Target, 7,8-dihydroneopterin aldolase: MSGDRLLLEGMEFYGFHGDIDAERALGGRFRVDVELRADLRAAGRSDSLVDTLDYVRCFQLVREVVEDRQYRLLEAVAQAIADALLEQPRAEGVRVRVAKQPPLRGGFDTFAVVIERARPAGAVEG

Starting minibinder: SQTPEQRARMKRYLKKMLPVLYAARELGVIERLQDNIEYMIEVGPEEDVASLVAVLAFVDAGDLDGAERELKALLARYN

Predicted structure:
């Protein structure tokens, strides 16, 4: 497997995730950074969008998870993003970072989770 | 102008702004409501910016009744 990756960094969305009722009702901003593992050799040779992962589509998939769904845990948000991105056949793996401002003052400025997921070996594409 | 998909997204988002406004009024916390409106000014359709700025101005002035009326008027354009 190549070490090739596509990166979407610095995405920010408004969502309604959190374990505290007020947090879910008021919502907040979530920062998402994504690294997608995919073989980019064909696209590099063809100069054609059909041979790569369309980053506009990737952006839309992430946005839909954060804006349109509601989870209690940031881990669940990150997992849902990974699942959505891995539905794309060319996506071999993904690293997802999701960050928010914690609901309670003091202690720290940012709570973030980072997960890494890969397409299961031998899974049927499609 | 907006595609059907962009219009549907905006309609869904505007429907979520009202609960945020009601929660902000009940809890006495306007910062998240301001953030919510500012987000859509940043990423939403250009044609709605003036209306969203008006909503935000009402919120900044502490006039949540005015903000609600303006937000409902904007949402009505999406029916």
């Amino acid at each position: 497997m190549s070490g090739d990756r596509l990166l979407l960094e610095g995405m920010e969305f408004y969502g309604f995730h959190g374990d505290i009722d007020a947090e879910r009702a008021l919502g907040g901003r979530f920062r998402v950074d994504v690294e997608l593992r995919a073989d980019l050799r064909a696209a590099g040779r063809s100069d054609s969008l059909v041979d790569t992962l369309d980053y506009v589509r990737c952006f839309q998939l992430v946005r839909e998870v954060v804006e349109d769904r509601q989870y209690r845990l940031l881990e669940a948000v990150a997992q849902a993003i990974a699942d959505a991105l891995l539905e794309q056949p060319r996506a071999e793996g993904v690293r997802v970072r999701v960050a928010k401002q914690p609901p309670l003052r003091g202690g720290f400025d940012t709570f973030a989770v980072v997960i890494e997921r890969a397409r299961p070996a031998g899974a049927v594409e499609g | 102008s907006q595609t059907p998909e962009q219009r549907a997204r905006m309609k869904r988002y505007l429907k979520k702004m009202l609960p945020v406004l009601y929660a902000a009024r009940e809890l006495g916390v306007i910062e998240r409501l301001q953030d919510n409106i500012e987000y859509m000014i940043e990423v939403g359709p250009e044609e709605d910016v003036a209306s969203l700025v008006a909503v935000l101005a009402f919120v900044d002035a502490g006039d949540l009744d005015g903000a609600e009326r303006e937000l409902k008027a904007l949402l009505a354009r999406y029916n």

All structures and binding outcomes here are computed predictions, not laboratory measurements.

## Step 1: A23L

Problem: Binder A23, in helix 1, rests against target A25. Would the A23L variant outcompete the starting design, which serves as the reference?

Solution: No, it is predicted to lose. Leucine reaches target A25 and L26, but binder L27 loses its own contact with L26. The larger side chain may simply crowd out its neighbour.

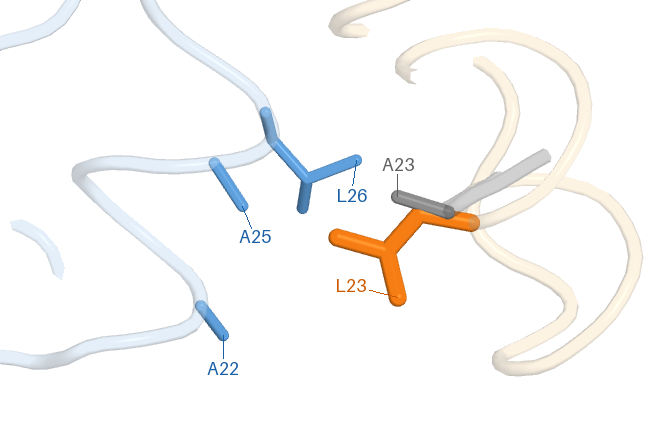
A23L beside target A22, A25 and L26, with the old side chain gray, the new one orange and target residues blue. Only one of the repeated predictions is pictured each time, with dashes for its possible hydrogen bonds; the description keeps to bonds found in a majority of the models.

## Step 2: D35I and E38Q

Problem: In binder helix 2, D35 grazes target Y14 and R29, and E38 grazes R29. How is binding affected by D35I with E38Q?

Solution: Very negatively, the prediction says. I35 now lies against target Y14 and R29, while Q38 stays peripheral. Removing two negative charges near the positive R29 may cost more than the packing returns.

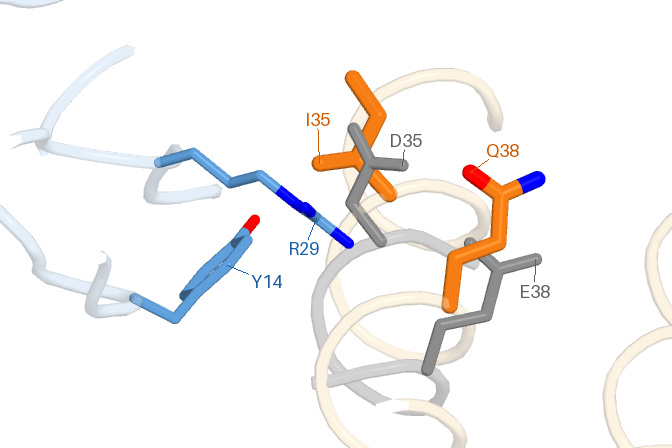
D35I and E38Q with target Y14 and R29.

## Step 3: R9Q and Y39H

Problem: Binder R9, in helix 1, leans on target R63 and forms a salt bridge with E67. Binder Y39, in helix 2, contacts target F13 and Y14 and hydrogen-bonds to E67. Is R9Q with Y39H predicted to improve on the reference?

Solution: No, it is a large step backward. The variant cannot be placed reliably on the target. Both mutations alter partners of target E67, which may undermine both helices' hold at once.

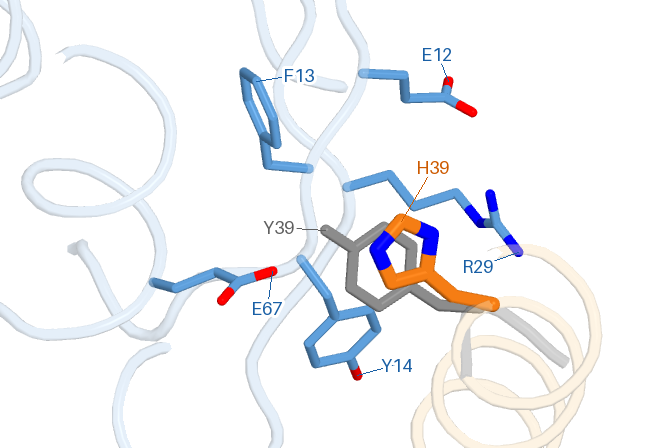
Y39H, overlaid on the reference pose, near target F13, Y14 and E67.

## Step 4: Y39H

Problem: Binder Y39 touches target F13, Y14 and E67. Does Y39H alone give better affinity than the reference has?

Solution: No, predicted affinity is poorer, though the drop is smaller than with R9Q included. Histidine still meets target F13 and Y14 but lacks the hydrogen bond to E67. Its smaller, more polar ring probably covers this aromatic patch less well.

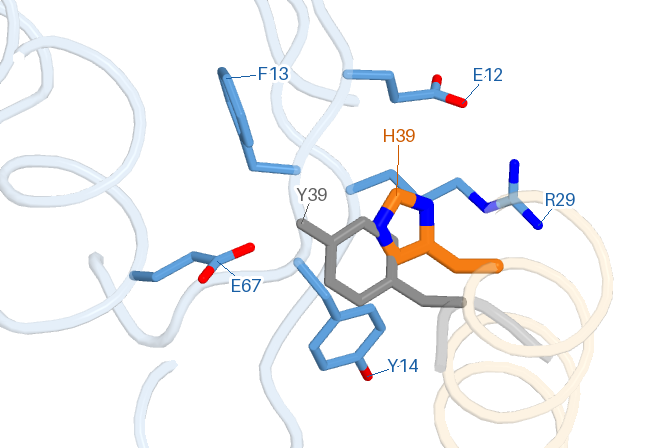
Y39H with target F13, Y14 and E67.

## Step 5: R9E and K16Q

Problem: Binder R9 pairs with target E67. Further along helix 1, K16 lies on target F16, hydrogen-bonds to the E67 backbone and pairs with D68. What do R9E and K16Q do to the interaction?

Solution: They are expected to loosen it greatly. No dependable bound arrangement emerges. Reversing one positive charge and removing another likely leaves helix 1 poorly matched to the target's acidic E67 and D68.

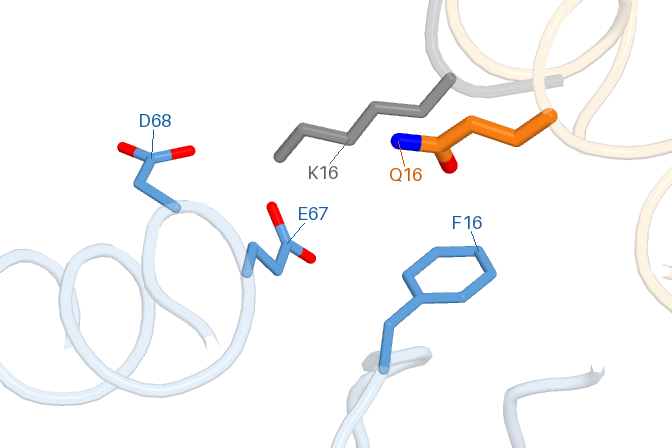
K16Q with target F16, E67 and D68.

## Step 6: R32M and Y39Q

Problem: Binder R32, in helix 2, makes a backbone hydrogen bond to target Y14, touches L26 and bonds to the G27 backbone. Binder Y39 covers target F13 and Y14. Suppose someone swaps in R32M and Y39Q: is that an upgrade for binding?

Solution: No, it is a large predicted downgrade. The complex is too uncertain for its contacts to be read. Methionine lacks arginine's hydrogen-bond donors and glutamine lacks tyrosine's ring, so either mutation could contribute.

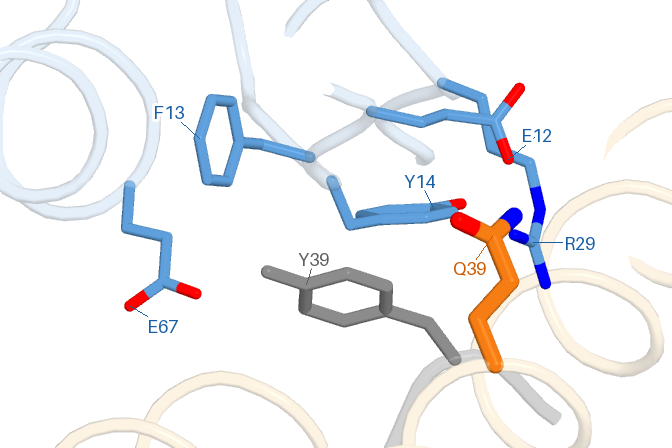
Y39Q, overlaid on the reference pose, near target F13, Y14 and E67.

## Step 7: R12Y and L27M

Problem: In binder helix 1, R12 forms a salt bridge with target D68, and L27 touches target L26. Would a variant with R12Y and L27M outcompete the reference?

Solution: No, it is expected to lose. Y12 contacts target D68 and the E67 backbone, and M27 adds target A22. Binder R9 and Y13 gain bonds to the acidic pair, but the salt bridge from position 12 disappears, as do binder K16's bonds to that pair. The exchange appears unfavorable.

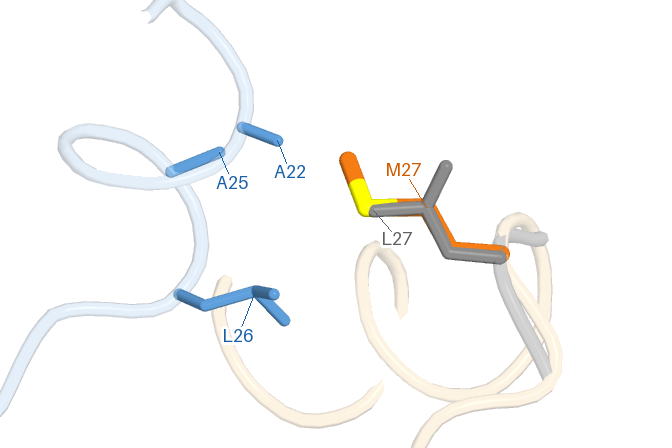
L27M with target A22, A25 and L26.

## Step 8: P19N

Problem: Binder P19 sits within helix 1 and has no lasting contact with the target. How is binding affected by P19N?

Solution: Very positively, by prediction, and this variant becomes the reference. N19 makes no lasting contact either. Elsewhere, binder L27 gains target A22 and binder R12 loses its salt bridge to target D68, which hardly explains so large a gain. Proline interrupts a helix's backbone hydrogen bonds, so replacing it may let helix 1 form or sit better.

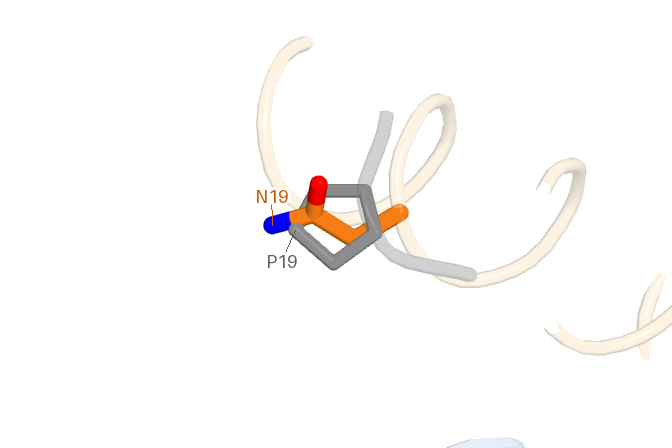
P19N, with no target residue close enough to be drawn.

## Step 9: A24V and R32Q

Problem: Binder A24, in helix 1, brushes target L26, while binder R32 engages target Y14, L26 and G27. Is A24V with R32Q predicted to be an improvement?

Solution: No, it is a major setback. Q32 keeps target Y14 and L26 but loses the hydrogen bond to G27. V24 adds no firm contact, and binder A23 leaves target A25. Glutamine's shorter reach is a plausible cause, though valine, a poorer helix former than alanine, may share the blame.

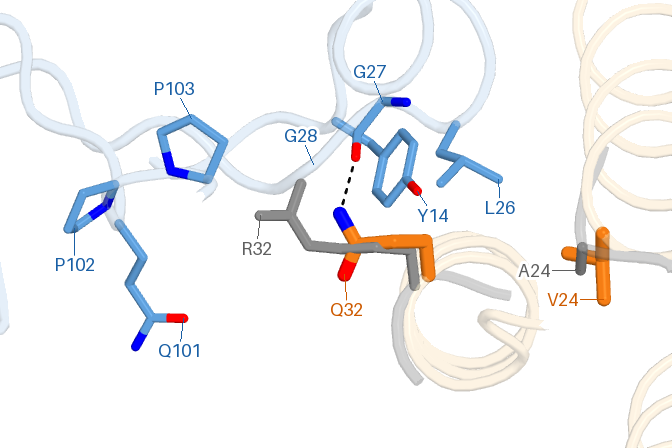
R32Q and A24V with target Y14, L26 and G27.

## Step 10: A24W and Y39A

Problem: Binder A24 only skims target L26. Binder Y39 covers target F13 and Y14 and bonds to E67 and the E12 backbone. Does A24W with Y39A give better affinity?

Solution: No, computed affinity is far poorer. No trustworthy placement is found. Alanine removes the ring from the aromatic patch, and tryptophan may be too bulky at position 24, but the two effects cannot be separated.

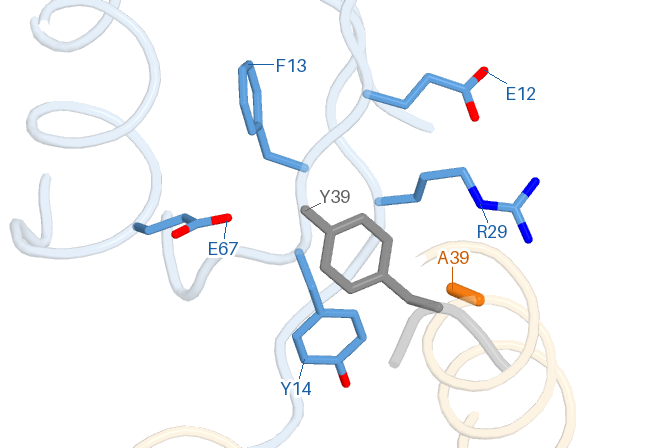
Y39A with target E12, F13, Y14 and E67.

## Step 11: Y13R and V55I

Problem: Neither binder Y13, in helix 1, nor V55, in helix 3, holds a steady target contact. What do Y13R and V55I do to the interaction?

Solution: They are predicted to tighten it, and both join the reference. R13 forms a salt bridge with target E67 despite the nearby positive R63, and binder R12 regains target D68. I55 still makes no steady contact. Better charge matching is the likely reason, although an effect of I55 on the binder's fold cannot be excluded.

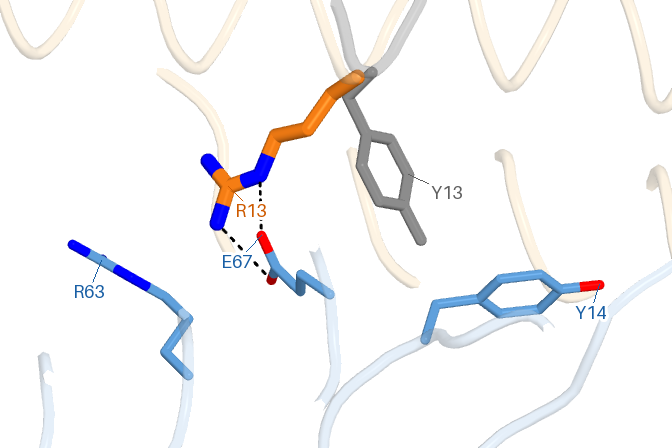
Y13R with target Y14, R63 and E67.

## Step 12: R9K

Problem: Binder R9 now rests on target R63 and pairs with both E67 and D68. Suppose someone swaps in R9K: is that an upgrade for binding?

Solution: No, it is a predicted downgrade. Lysine keeps both salt bridges but loses the packing against target R63, and binder R12 lets go of target D68. Charge alone seems insufficient here; arginine's broad, flat tip may fit against R63 as lysine's cannot.

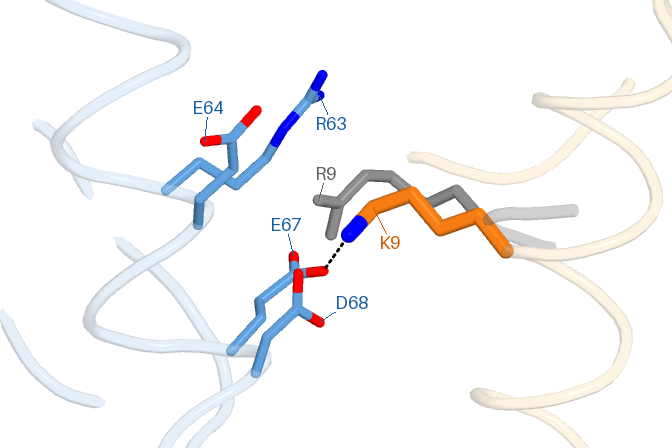
R9K with target R63, E64, E67 and D68.

## Step 13: R9E and Y39N

Problem: Binder R9 engages target R63, E67 and D68, and binder Y39 engages target F13, Y14 and E67. Would a variant with R9E and Y39N outcompete the reference?

Solution: No, it is predicted to lose heavily. E9 pairs with target R63 but faces the like charge of E67, and N39 only skims the aromatic patch. Binder R12 also loses target D68. New contacts from binder V29, R32 and D35 apparently cannot make up for these losses.

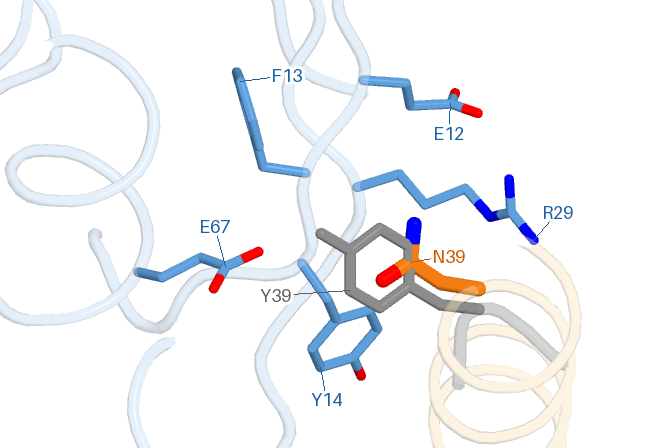
Y39N with target E12, F13, Y14 and R29.

## Step 14: N36F and Y39F

Problem: In binder helix 2, N36 touches target Y14, while Y39 covers target F13 and Y14 and bonds to E67. How is binding affected by N36F with Y39F?

Solution: Positively, as modelled, and both mutations enter the reference. F36 spans target Y14 and F16, while F39 keeps target F13 and Y14 without the E67 bond. This suggests that the ring at position 39 matters more than its hydroxyl, though neither mutation can be credited alone.

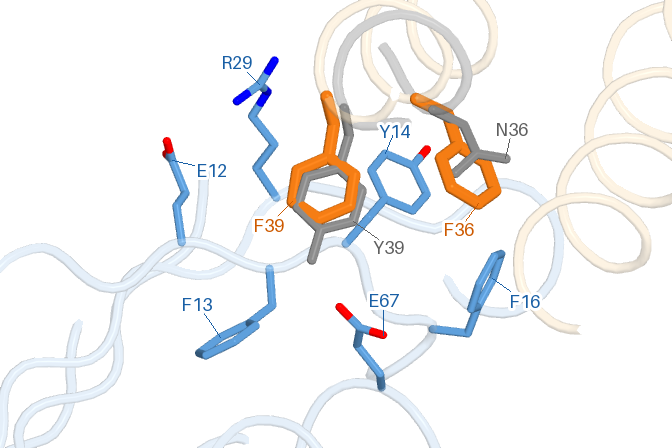
Y39F and N36F with target F13, Y14, F16 and E67.

## Step 15: D35M and F36L

Problem: Binder D35 grazes target Y14 and R29, and binder F36 lies across target Y14 and F16. Is D35M with F36L predicted to improve on the reference?

Solution: No, they are roughly equal, so the reference stays. L36 gives up target F16, while M35 settles against target Y14, G28 and R29, and binder F39 also reaches R29. The gains and losses may cancel.

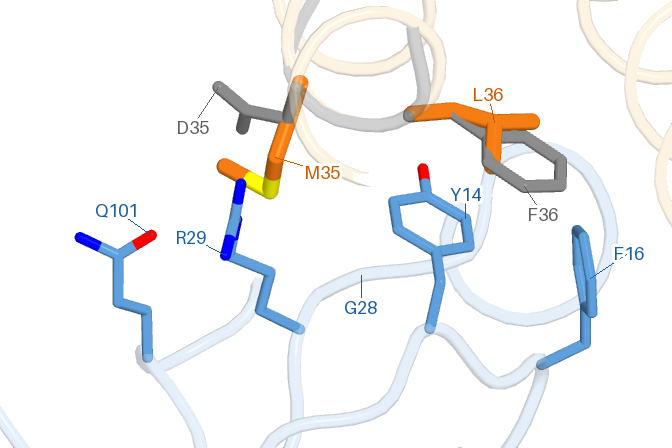
D35M and F36L with target Y14, F16, G28 and R29.

## Step 16: V20A and F39I

Problem: Binder V20, in helix 1, sits against target F16 and L26, and binder F39 against target F13 and Y14. Does V20A with F39I give better affinity?

Solution: No, expected affinity is poorer. A20 scarcely reaches the target, I39 trades target F13 for R29, and binder E42 loses its salt bridge to R29. Both smaller side chains probably leave hydrophobic surface less well covered.

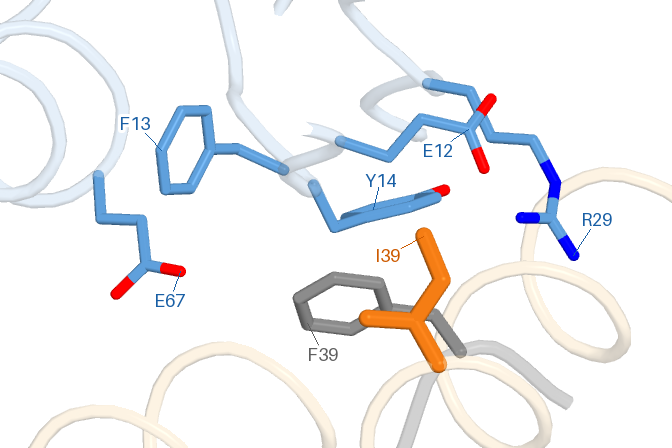
F39I with target F13, Y14 and R29.

## Step 17: D35Q and F36N

Problem: Binder D35 lightly touches target Y14 and R29, while binder F36 covers target Y14 and F16. What do D35Q and F36N do to the interaction?

Solution: Nothing notable; it is predicted to hold, and the reference is unchanged. Q35 stays peripheral and N36 keeps only target Y14, while binder V29 gains target L26 and binder F39 gains target R29. A ring at position 36 thus seems dispensable, at least alongside Q35.

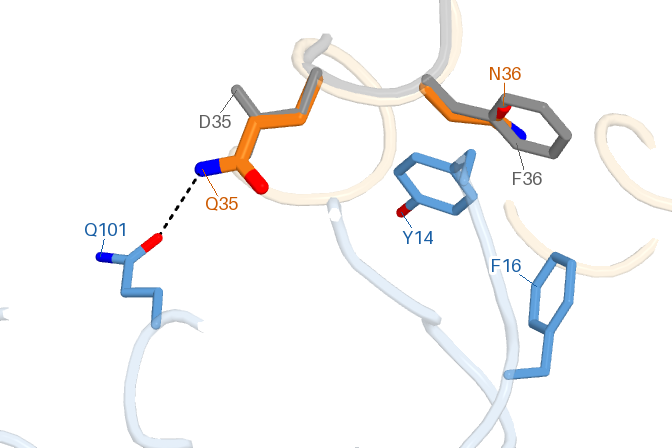
F36N and D35Q with target Y14, F16 and Q101.

## Step 18: F39N

Problem: Binder F39 rests on target F13 and Y14. Suppose someone swaps in F39N: is that an upgrade for binding?

Solution: No, it is a computed downgrade. N39 retains target Y14 but loses F13, and binder R12 and E42 lose their salt bridges. Added contacts from binder R13 and D35 do not appear to compensate. A small polar side chain is probably a poor substitute for the ring.

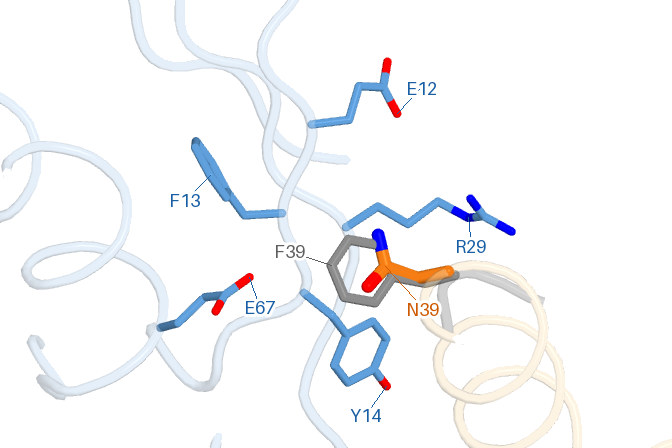
F39N with target F13, Y14 and R29.

## What the target wants

The best design carries Y13R, P19N, N36F, Y39F and V55I. Its interface is modelled with confidence, and it is predicted to bind far better than the start.

Its sequence: SQTPEQRARMKRRLKKMLNVLYAARELGVIERLQDFIEFMIEVGPEEDVASLVAILAFVDAGDLDGAERELKALLARYN

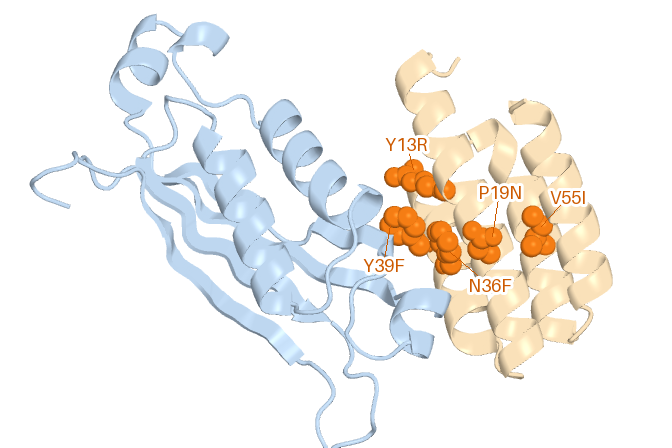
The whole final complex, with the target pale blue, the binder pale orange and the side chains that differ from the start as orange spheres.

The predictions favor positive side chains on binder helix 1, at positions 9, 12, 13 and 16, facing target E67 and D68, with arginine preferred over lysine at 9. Further along, binder V20, A23 and L27 supply hydrophobic contacts to target F16, A22, A25 and L26. The largest predicted gain comes from replacing proline with asparagine at binder position 19, probably through helix shape.

On helix 2, the predictions favor phenylalanine or tyrosine at position 39 against target F13 and Y14. They also appear to favor arginine at 32, reaching the target's G27 backbone, though that evidence comes only from paired mutations. Binder positions 35 and 36 are more tolerant.

The predictions argue against proline at binder position 19, leucine at 23, and smaller or more polar residues at 39. Paired mutations also warn against reducing helix 1's positive charge or removing both binder acids, D35 and E38, near target R29.